# Fitting a nanobody to a Bacillus group-specific protein

The target is a Bacillus protein known as group-specific protein, or possibly one domain of it.

Target sequence: MDIRYDRYELLELFESEPEDFLIEGAGVYLYRKMDQLGFKVIMIMSVYENTIKLSLSYNEGCVFDVNMEFVERVYTRNEALHIQCSEEKKAIEVRFKPHFAINIREF

The site spreads across beta strands and their neighbouring loops, mixing hydrophobic side chains with charges of both signs. Our binder is a nanobody, which reaches it with three loops: CDR1, CDR2 and CDR3.

Starting nanobody: QLQLVESGGGLVQAGGSMRLSCAASRNVKLFQMGWHRQAPGKQRELVAKIFDEMTLYADSVKGRFTISRDNTKNTVYLQMNSLKVEDTAVYYCAAEGLANNRWYWGQGTQVTVSS

The two are predicted to dock like this:
């Protein structure tokens, strides 16, 4: 029912602790990281509502933004973030190395 | 650079209503927007904040104040109802940039609630 994720996998990938976002204790977590090119990934994960807001910014401008619903699982593999919705064909991959790259499946 | 301009403050009787506005100089999509206030002799405190459809209120204002936004105007509002003398303060619009980790503040607008 809730988003399945491992906080230690995310800590290792983002290299920072998440921040509670807006409503403390409501299972809404803010993750963010900047790559070597100056792009920043911003993920707001709402565990109990099964939503993720994912954004990419450069020079303070939003260059990519997606709101994901019915998120089932978030996991990491090969220095990439994987977001899987309950519809198996809907997924996003964010590679972190050598710099951010986003691969979107059926969104 | 983001500039925030508050308006709508003034004098109001206890039990009355007032609406504050905060106009942003550019798009605030990746910003957490909010209102803080500072009463004489007290520390600045959070009143309300908003990001997308998510809102948070200080306990002292729940049920009386409503934060909202108009994305087409890059404007955030604070509707204050059932005002109390204790609500007297300078109200500041604030924005936290999620992309740049910077805080931006307006100049403040005085709200005075008379008994």
């Amino acid at each position: 029912m809730d988003i399945r994720y491992d906080r230690y996998e995310l800590l290792e990938l983002f290299e920072s602790e998440p921040e509670d976002f807006l409503i403390e204790g409501a299972g809404v977590y803010l993750y963010r990281k900047m790559d070597q090119l100056g792009f920043k990934v911003i993920m707001i994960m709402s565990v109990y509502e099964n939503t993720i807001k994912l954004s990419l910014s450069y020079n303070e401008g939003c260059v990519f933004d997606v709101n994901m619903e019915f998120v089932e699982r978030v996991y990491t593999r090969n220095e990439a973030l994987h977001i899987q919705c309950s519809e198996e064909k809907k997924a996003i991959e964010v590679r972190f190395k050598p710099h951010f790259a986003i691969n979107i499946r059926e969104f | 650079q983001l500039q925030l301009v508050e308006s709508g403050g003034g004098l109001v009787q206890a039990g009355g209503s007032m609406r504050l506005s905060c106009a942003a100089s550019r798009n605030v999509k990746l910003f957490q927007m909010g209102w803080h206030r500072q009463a004489p002799g007290k520390q600045r405190e959070l009143v309300a904040k908003i990001f997308d459809e998510m809102t948070l209120y200080a306990d002292s204002v729940k049920g009386r104040f409503t934060i909202s936004r108009d994305n087409t105007k890059n404007t955030v509002y604070l509707q204050m109802n059932s005002l109390k003398v204790e609500d007297t303060a300078v109200y500041y619009c604030a924005a936290e940039g999620l992309a740049n980790n910077r805080w931006y503040w307006g100049q403040g607008t005085q709200v005075t609630v008379s008994s």

Residues are numbered sequentially along each chain, not by an antibody scheme. All structures and binding effects here come from a computer model's assessment of the interface, and none is measured. Each mutant is made from, and compared with, the best design so far.

## Leu30→Tyr, Gln32→Leu and Ile50→Phe

In CDR1, Leu30 rests on target Cys62 and Gln32 on target Leu22, which Ile50 in CDR2 only grazes. What happens with two new rings and a leucine?

Prediction: The mutant scores far below the starting design and cannot be placed reliably on the target. The rings may crowd their surroundings, but we cannot assign blame among three edits.

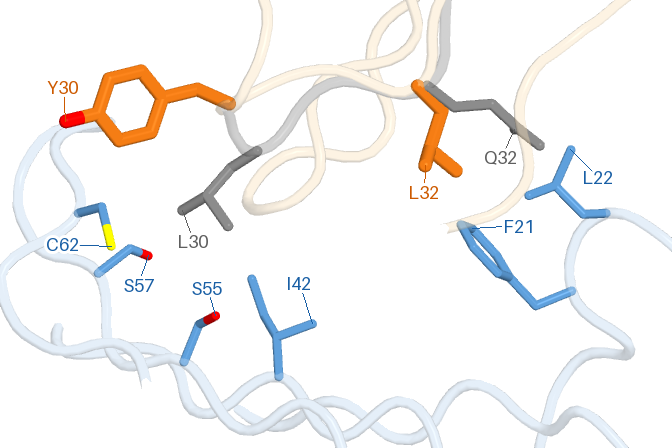
Leu30→Tyr and Gln32→Leu on the earlier pose, with old side chains gray, new ones orange and target residues, including Leu22 and Cys62, blue. In every panel, a dashed line is a polar contact in that particular model; the text counts only contacts that most of the models share.

## Arg26→Ser

Arg26 in CDR1 makes only glancing contact with target Glu60. Can a small, neutral serine take its place?

Prediction: This is expected to be a weaker binder, and its position on the target is uncertain. Opposite charges attract without close packing, so arginine may contribute more than its contact suggests.

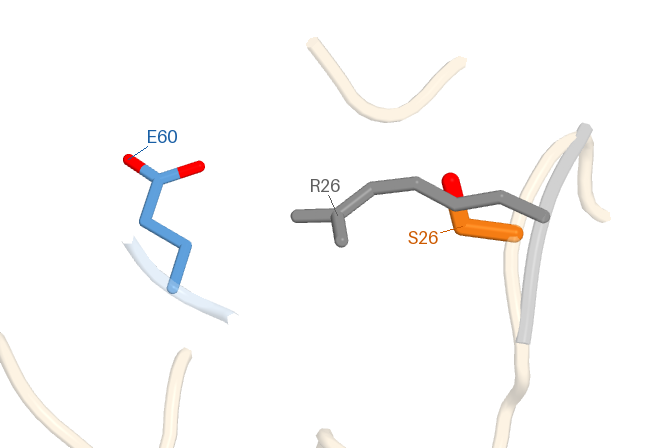
Arg26→Ser on the earlier pose, beside target Glu60.

## Ala99→Lys

Ala99 in CDR3 forms a backbone hydrogen bond with target Lys40. How does a long, positive side chain fare here?

Prediction: It scores far below the starting design, with no dependable binding arrangement. Lysine could in principle keep a backbone bond, so its bulk, or repulsion from target Lys40, is the likelier cause.

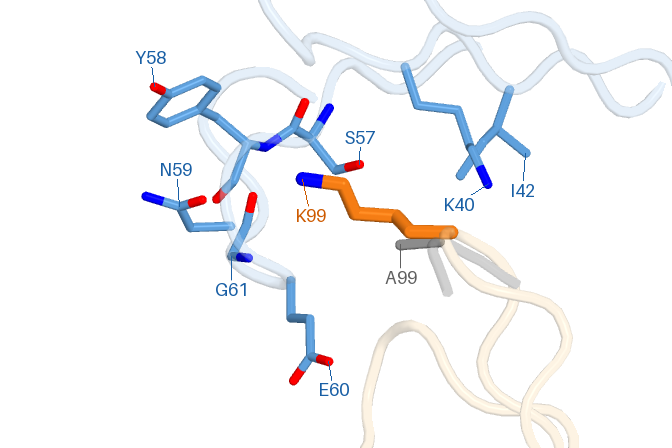
Ala99→Lys on the earlier pose, with target Lys40, Ile42 and Glu60.

## Leu56→Asp

Leu56 in CDR2 lies against target Leu22. What if it becomes a negatively charged aspartate?

Prediction: We expect a much weaker binder, and the model settles on no clear complex. Aspartate probably pays to shed water beside a hydrocarbon side chain that offers it nothing in return.

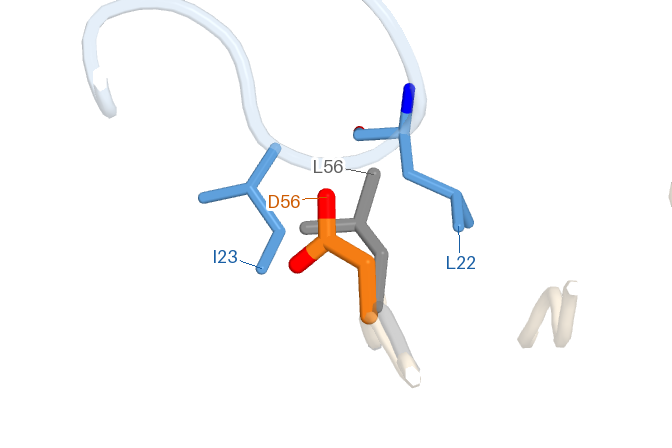
Leu56→Asp on the earlier pose, near target Leu22 and Ile23.

## Leu30→Val

Binder Leu30 touches target Cys62. Valine is also hydrophobic, but one carbon smaller. Does that difference matter?

Prediction: The mutant scores far below the starting design, and its placement is unreliable. Valine branches closer to the backbone, so it may fall short of the target or alter the loop's shape.

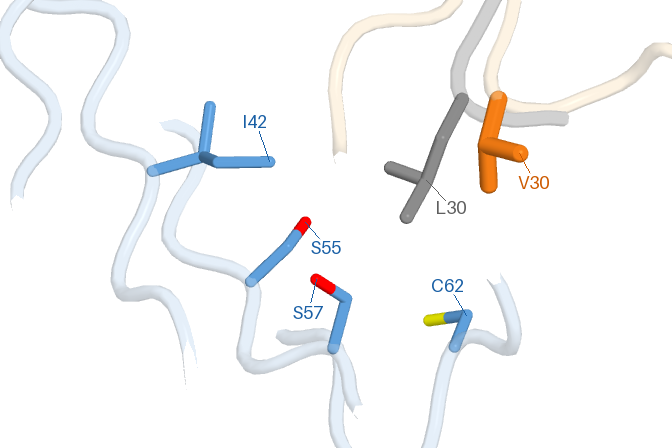
Leu30→Val on the earlier pose, with target Ile42, Ser55, Ser57 and Cys62.

## Lys29→Arg

Lys29 in CDR1 lies against target Asp65 and forms a salt bridge with it. Are the two positive residues interchangeable?

Prediction: Arginine scores below lysine, so the starting design remains our reference. The salt bridge survives, and binder Gln32 and Phe51 gain packing against target Phe21 and Lys53, respectively. However, arginine's charge comes close to target Lys53, and repulsion may outweigh those gains in this setting.

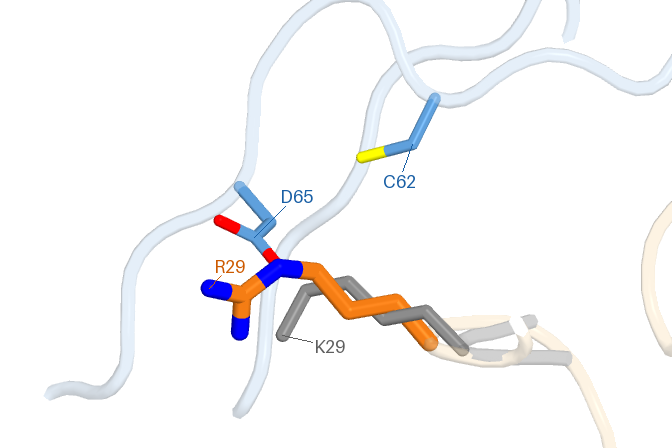
Lys29→Arg with target Cys62 and Asp65.

## Phe51→Tyr

Phe51 in CDR2 sits on the hydrophobic target residues Phe21 and Ile44. What does adding a hydroxyl to its ring do?

Prediction: The mutant is expected to be a much stronger binder and becomes the best design so far. Tyr51 keeps both contacts and also reaches target Lys53, while binder Lys49 and Met54 lose their packing against target Leu22. Tyrosine plausibly suits this boundary, where a hydrophobic patch meets a charged residue. We carry it forward.

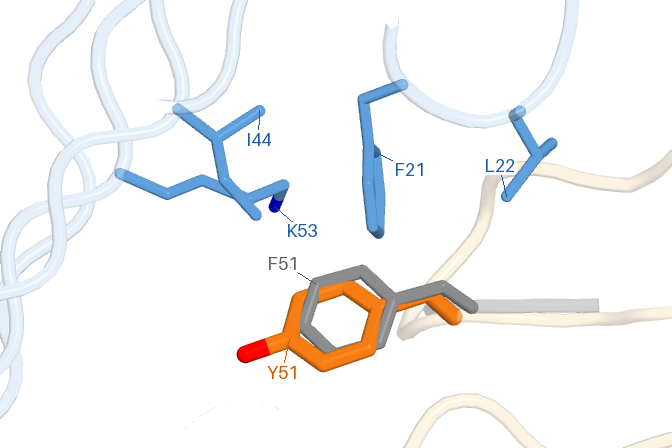
Phe51→Tyr with target Phe21, Leu22, Ile44 and Lys53.

## Asp52→Thr, Leu98→Gln and Tyr104→Arg

Asp52 in CDR2 forms a salt bridge with target Lys53. In CDR3, Leu98 contacts target Phe21 and Ile42 and makes a backbone hydrogen bond to target Arg32, while Tyr104 brushes target Glu60. How do these three replacements play out?

Prediction: They score far below the best design so far, leaving no trustworthy complex to inspect. Removing a salt bridge and making a hydrophobic contact polar could each be costly, but their effects are not separated here.

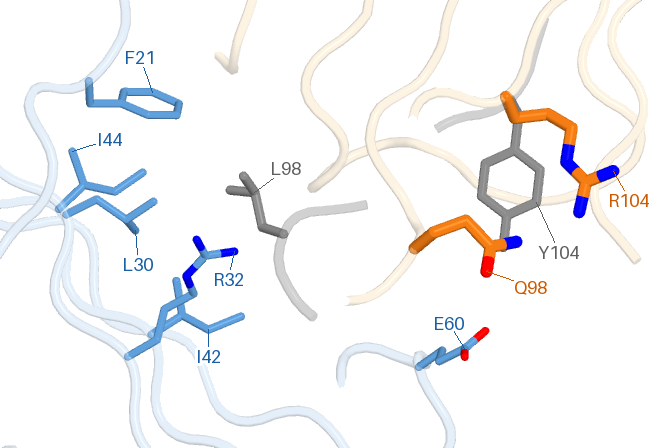
Leu98→Gln and Tyr104→Arg on the earlier pose, with target Phe21, Arg32, Ile42 and Glu60.

## Arg26→His, Leu98→Tyr and Ala99→Tyr

Binder Arg26 now forms a salt bridge with target Glu60 and a hydrogen bond to its backbone. Binder Leu98 lies on target Phe21 and Ile42, and binder Ala99 bonds to target Lys40. What follows from putting rings at all three positions?

Prediction: A much weaker binder is expected, and how it would sit is unclear. Two tyrosines may overfill the space around CDR3, and the mostly neutral histidine is unlikely to preserve the salt bridge.

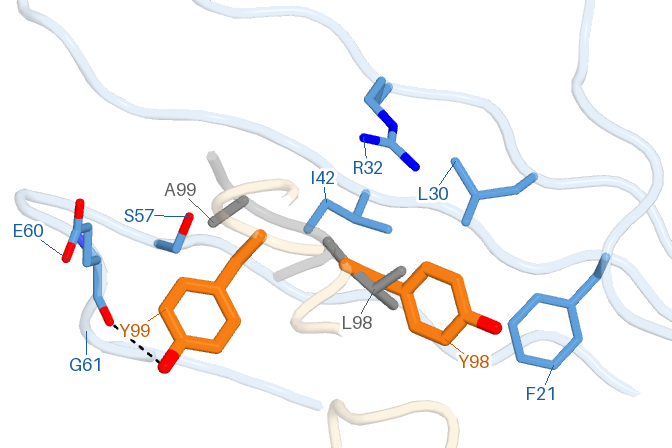
Leu98→Tyr and Ala99→Tyr with target Phe21, Arg32, Ile42 and Glu60.

## Arg102→Asn

Arg102 in CDR3 just skims target Glu60. What changes with a shorter, uncharged amide?

Prediction: The mutant scores about level with the best design so far and is not adopted. Binder Asn102 and Tyr104 gain hydrogen bonds to target Glu60, binder Phe31 packs against it, and binder Leu30 meets target Ser57. Binder Arg26 loses its bond to the target's Glu60 backbone. The gains and losses may simply cancel.

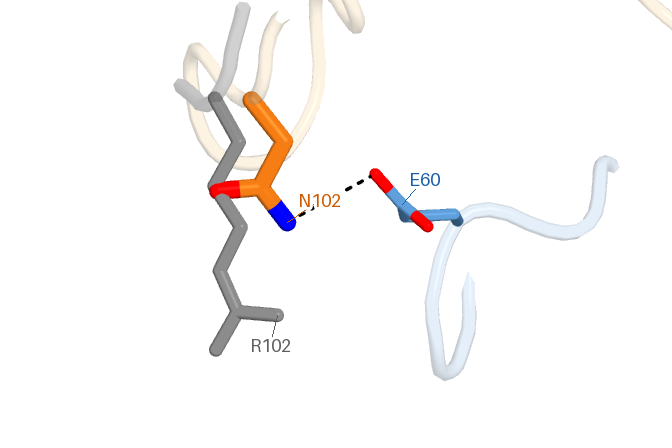
Arg102→Asn beside target Glu60.

## Ala99→Lys alongside Tyr51

Binder Ala99 still makes its backbone hydrogen bond to target Lys40. Does lysine behave differently now that the binder carries Tyr51?

Prediction: Again it scores far below the best design so far, without a reliable placement. Seeing this in both backgrounds suggests a local problem of size or charge.

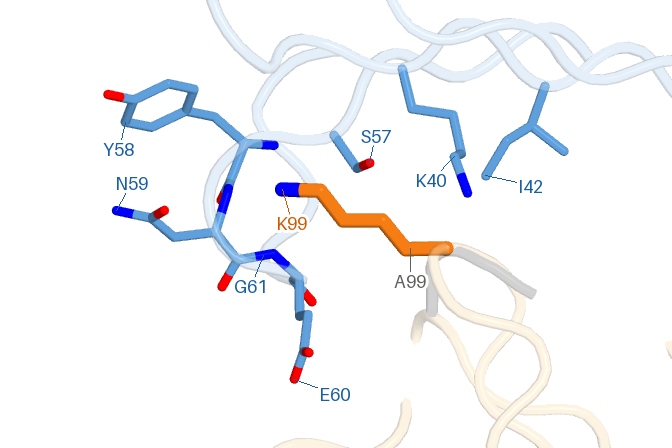
Ala99→Lys on the earlier pose, with target Lys40, Ile42 and Ser57 through Gly61.

## Lys29→Arg, Gln32→Thr and Thr55→Ile

Binder Lys29 contacts target Cys62 and pairs with target Asp65. Binder Gln32 rests on target Phe21 and Leu22, and Thr55 in CDR2 grazes target Leu22 and Ile23. What do you expect from this combination?

Prediction: It scores above the best design so far, and all three edits are carried forward. Arg29 keeps the Cys62 contact and the salt bridge, while Thr32 and Ile55 touch the target only lightly. Binder Lys49 takes over from binder Leu56 against target Leu22, and binder Ala99 gains packing against target Glu60.

These contacts do not clearly explain the gain. Since Lys29→Arg alone scores below the starting design, either its companions compensate or its effect depends on the surrounding sequence.

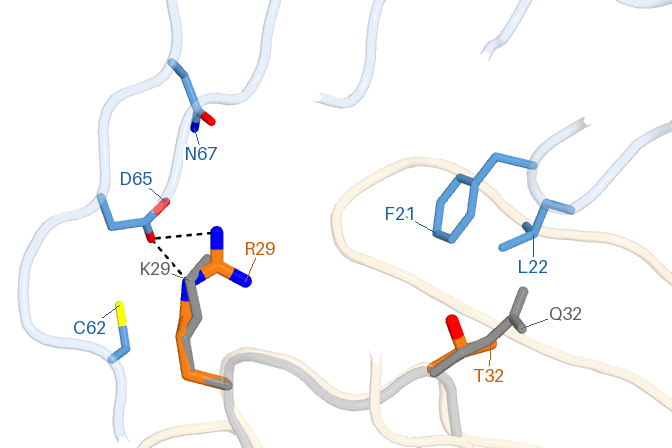
Lys29→Arg and Gln32→Thr with target Phe21, Leu22, Cys62 and Asp65.

## Tyr51→Ala

Binder Tyr51 spans target Phe21, Ile44 and Lys53. What happens when only a methyl group remains?

Prediction: The mutant is expected to be a much weaker binder. Ala51 touches target Phe21 and Leu22 but no longer Ile44 or Lys53. Target Lys53 also loses its salt bridge with binder Glu53 and its packing with binder Met54. New CDR1 contacts apparently cannot compensate. The ring probably both covers the patch and helps position its neighbours.

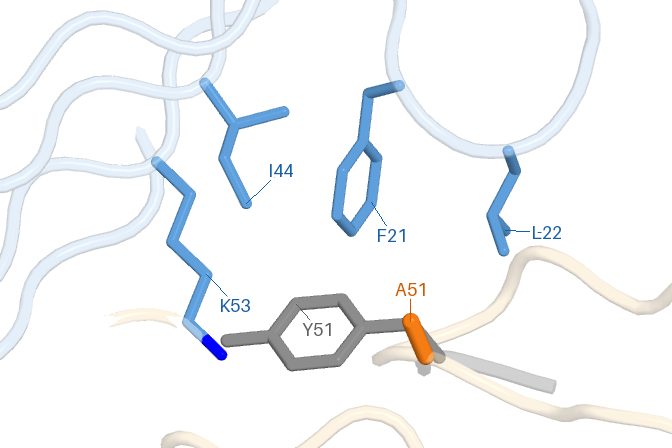
Tyr51→Ala with target Phe21, Leu22, Ile44 and Lys53.

## Arg29→Leu, Thr32→Ala and Met54→Leu

Binder Arg29 touches target Cys62 and pairs with target Asp65, while binder Thr32 brushes target Phe21 and Leu22. Met54 in CDR2 lies against target Phe21 and Lys53. How do three plain hydrocarbon side chains compare?

Prediction: Together they score below the best design so far. Leu29 still meets target Cys62, Ala32 packs against target Phe21, and Leu54 keeps target Phe21 while trading Lys53 for Leu22. The lost salt bridge is a plausible cause, though this mutant does not isolate it.

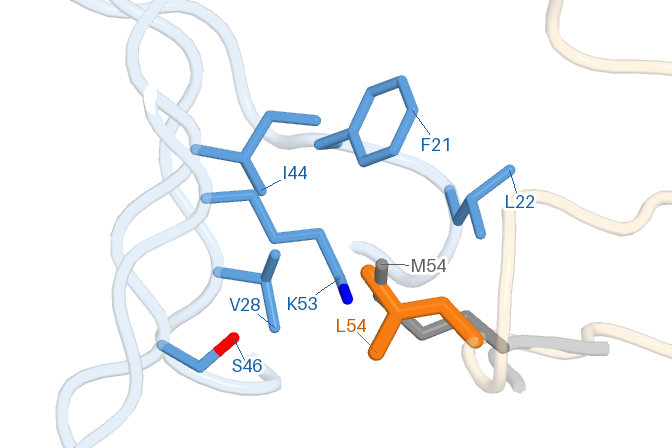
Met54→Leu with target Phe21, Leu22, Ile44 and Lys53.

## Asp52→Phe

Binder Asp52 both packs against target Lys53 and pairs with its charge. What does an aromatic ring do in its place?

Prediction: Phenylalanine scores far below aspartate. It still lies against target Lys53, but the salt bridge is gone, and binder Arg29 loses its packing with target Cys62. This suggests that the charge at position 52 matters beyond contact alone.

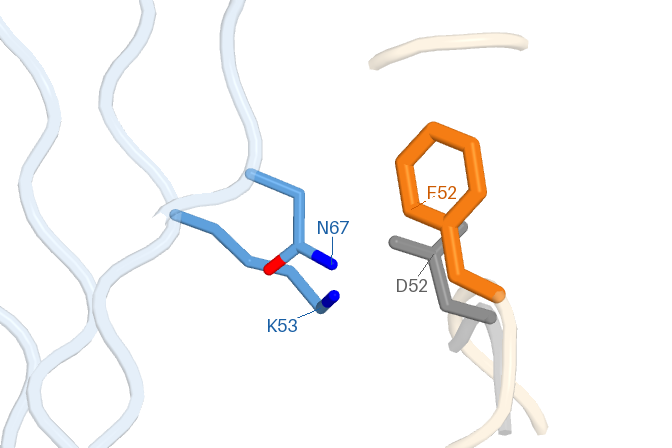
Asp52→Phe with target Lys53 and Asn67.

## Thr32→Ile

Binder Thr32 only just reaches target Phe21 and Leu22. What comes of a larger, more hydrophobic side chain?

Prediction: Expected binding is essentially unchanged, so threonine stays. Ile32 packs against both target residues, but binder Tyr51 and Ala99 lose packing with target Lys53 and Glu60, respectively. The local gain may be offset by those losses.

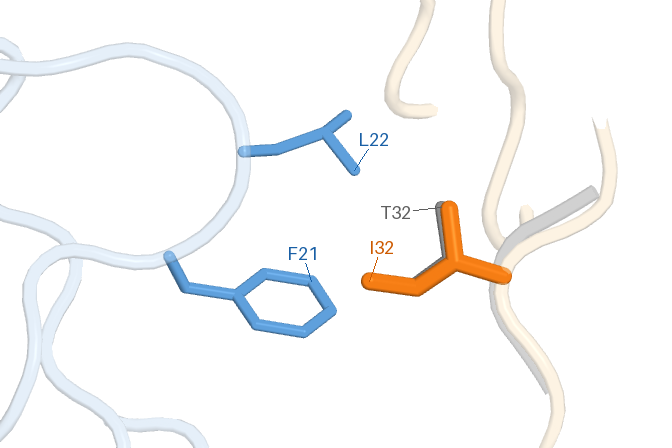
Thr32→Ile with target Phe21 and Leu22.

## The design with Lys29→Arg, Gln32→Thr, Phe51→Tyr and Thr55→Ile

The best design overall carries these four edits. It scores far above the starting nanobody, and its interface is predicted with confidence.

Final sequence: QLQLVESGGGLVQAGGSMRLSCAASRNVRLFTMGWHRQAPGKQRELVAKIYDEMILYADSVKGRFTISRDNTKNTVYLQMNSLKVEDTAVYYCAAEGLANNRWYWGQGTQVTVSS

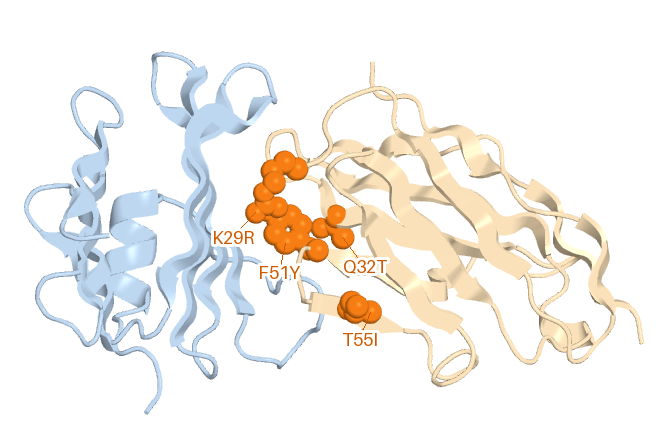
The whole final complex, with the target pale blue, the binder pale orange and side chains that differ from the start as orange spheres.

## What does this target want from a binder?

The predictions favor hydrophobic cover for target Phe21, Ile42 and Ile44. Binder position 51 does best with tyrosine, which also reaches target Lys53, and binder Leu98 and Met54 share the patch. On either side, the predictions favor leucine at binder position 30, against target Cys62, and at 56, beside target Leu22 and Ile23.

Around that packing, they favor matched charges: binder Asp52 and Glu53 facing target Lys53, and a positive residue at binder position 29 facing target Asp65. Asp52 has the most direct support, and arginine is not shown to beat lysine at 29. CDR3 adds backbone hydrogen bonds from Leu98, Ala99 and Asn100 to target Arg32, Lys40 and Glu60, respectively, with small alanine preferred at 99.

Single edits argue against serine at binder position 26, valine at 30, alanine at 51, phenylalanine at 52, aspartate at 56 and lysine at 99. Binder positions 32 and 102 look more tolerant, but the extra contacts tried there bring no predicted gain in binding.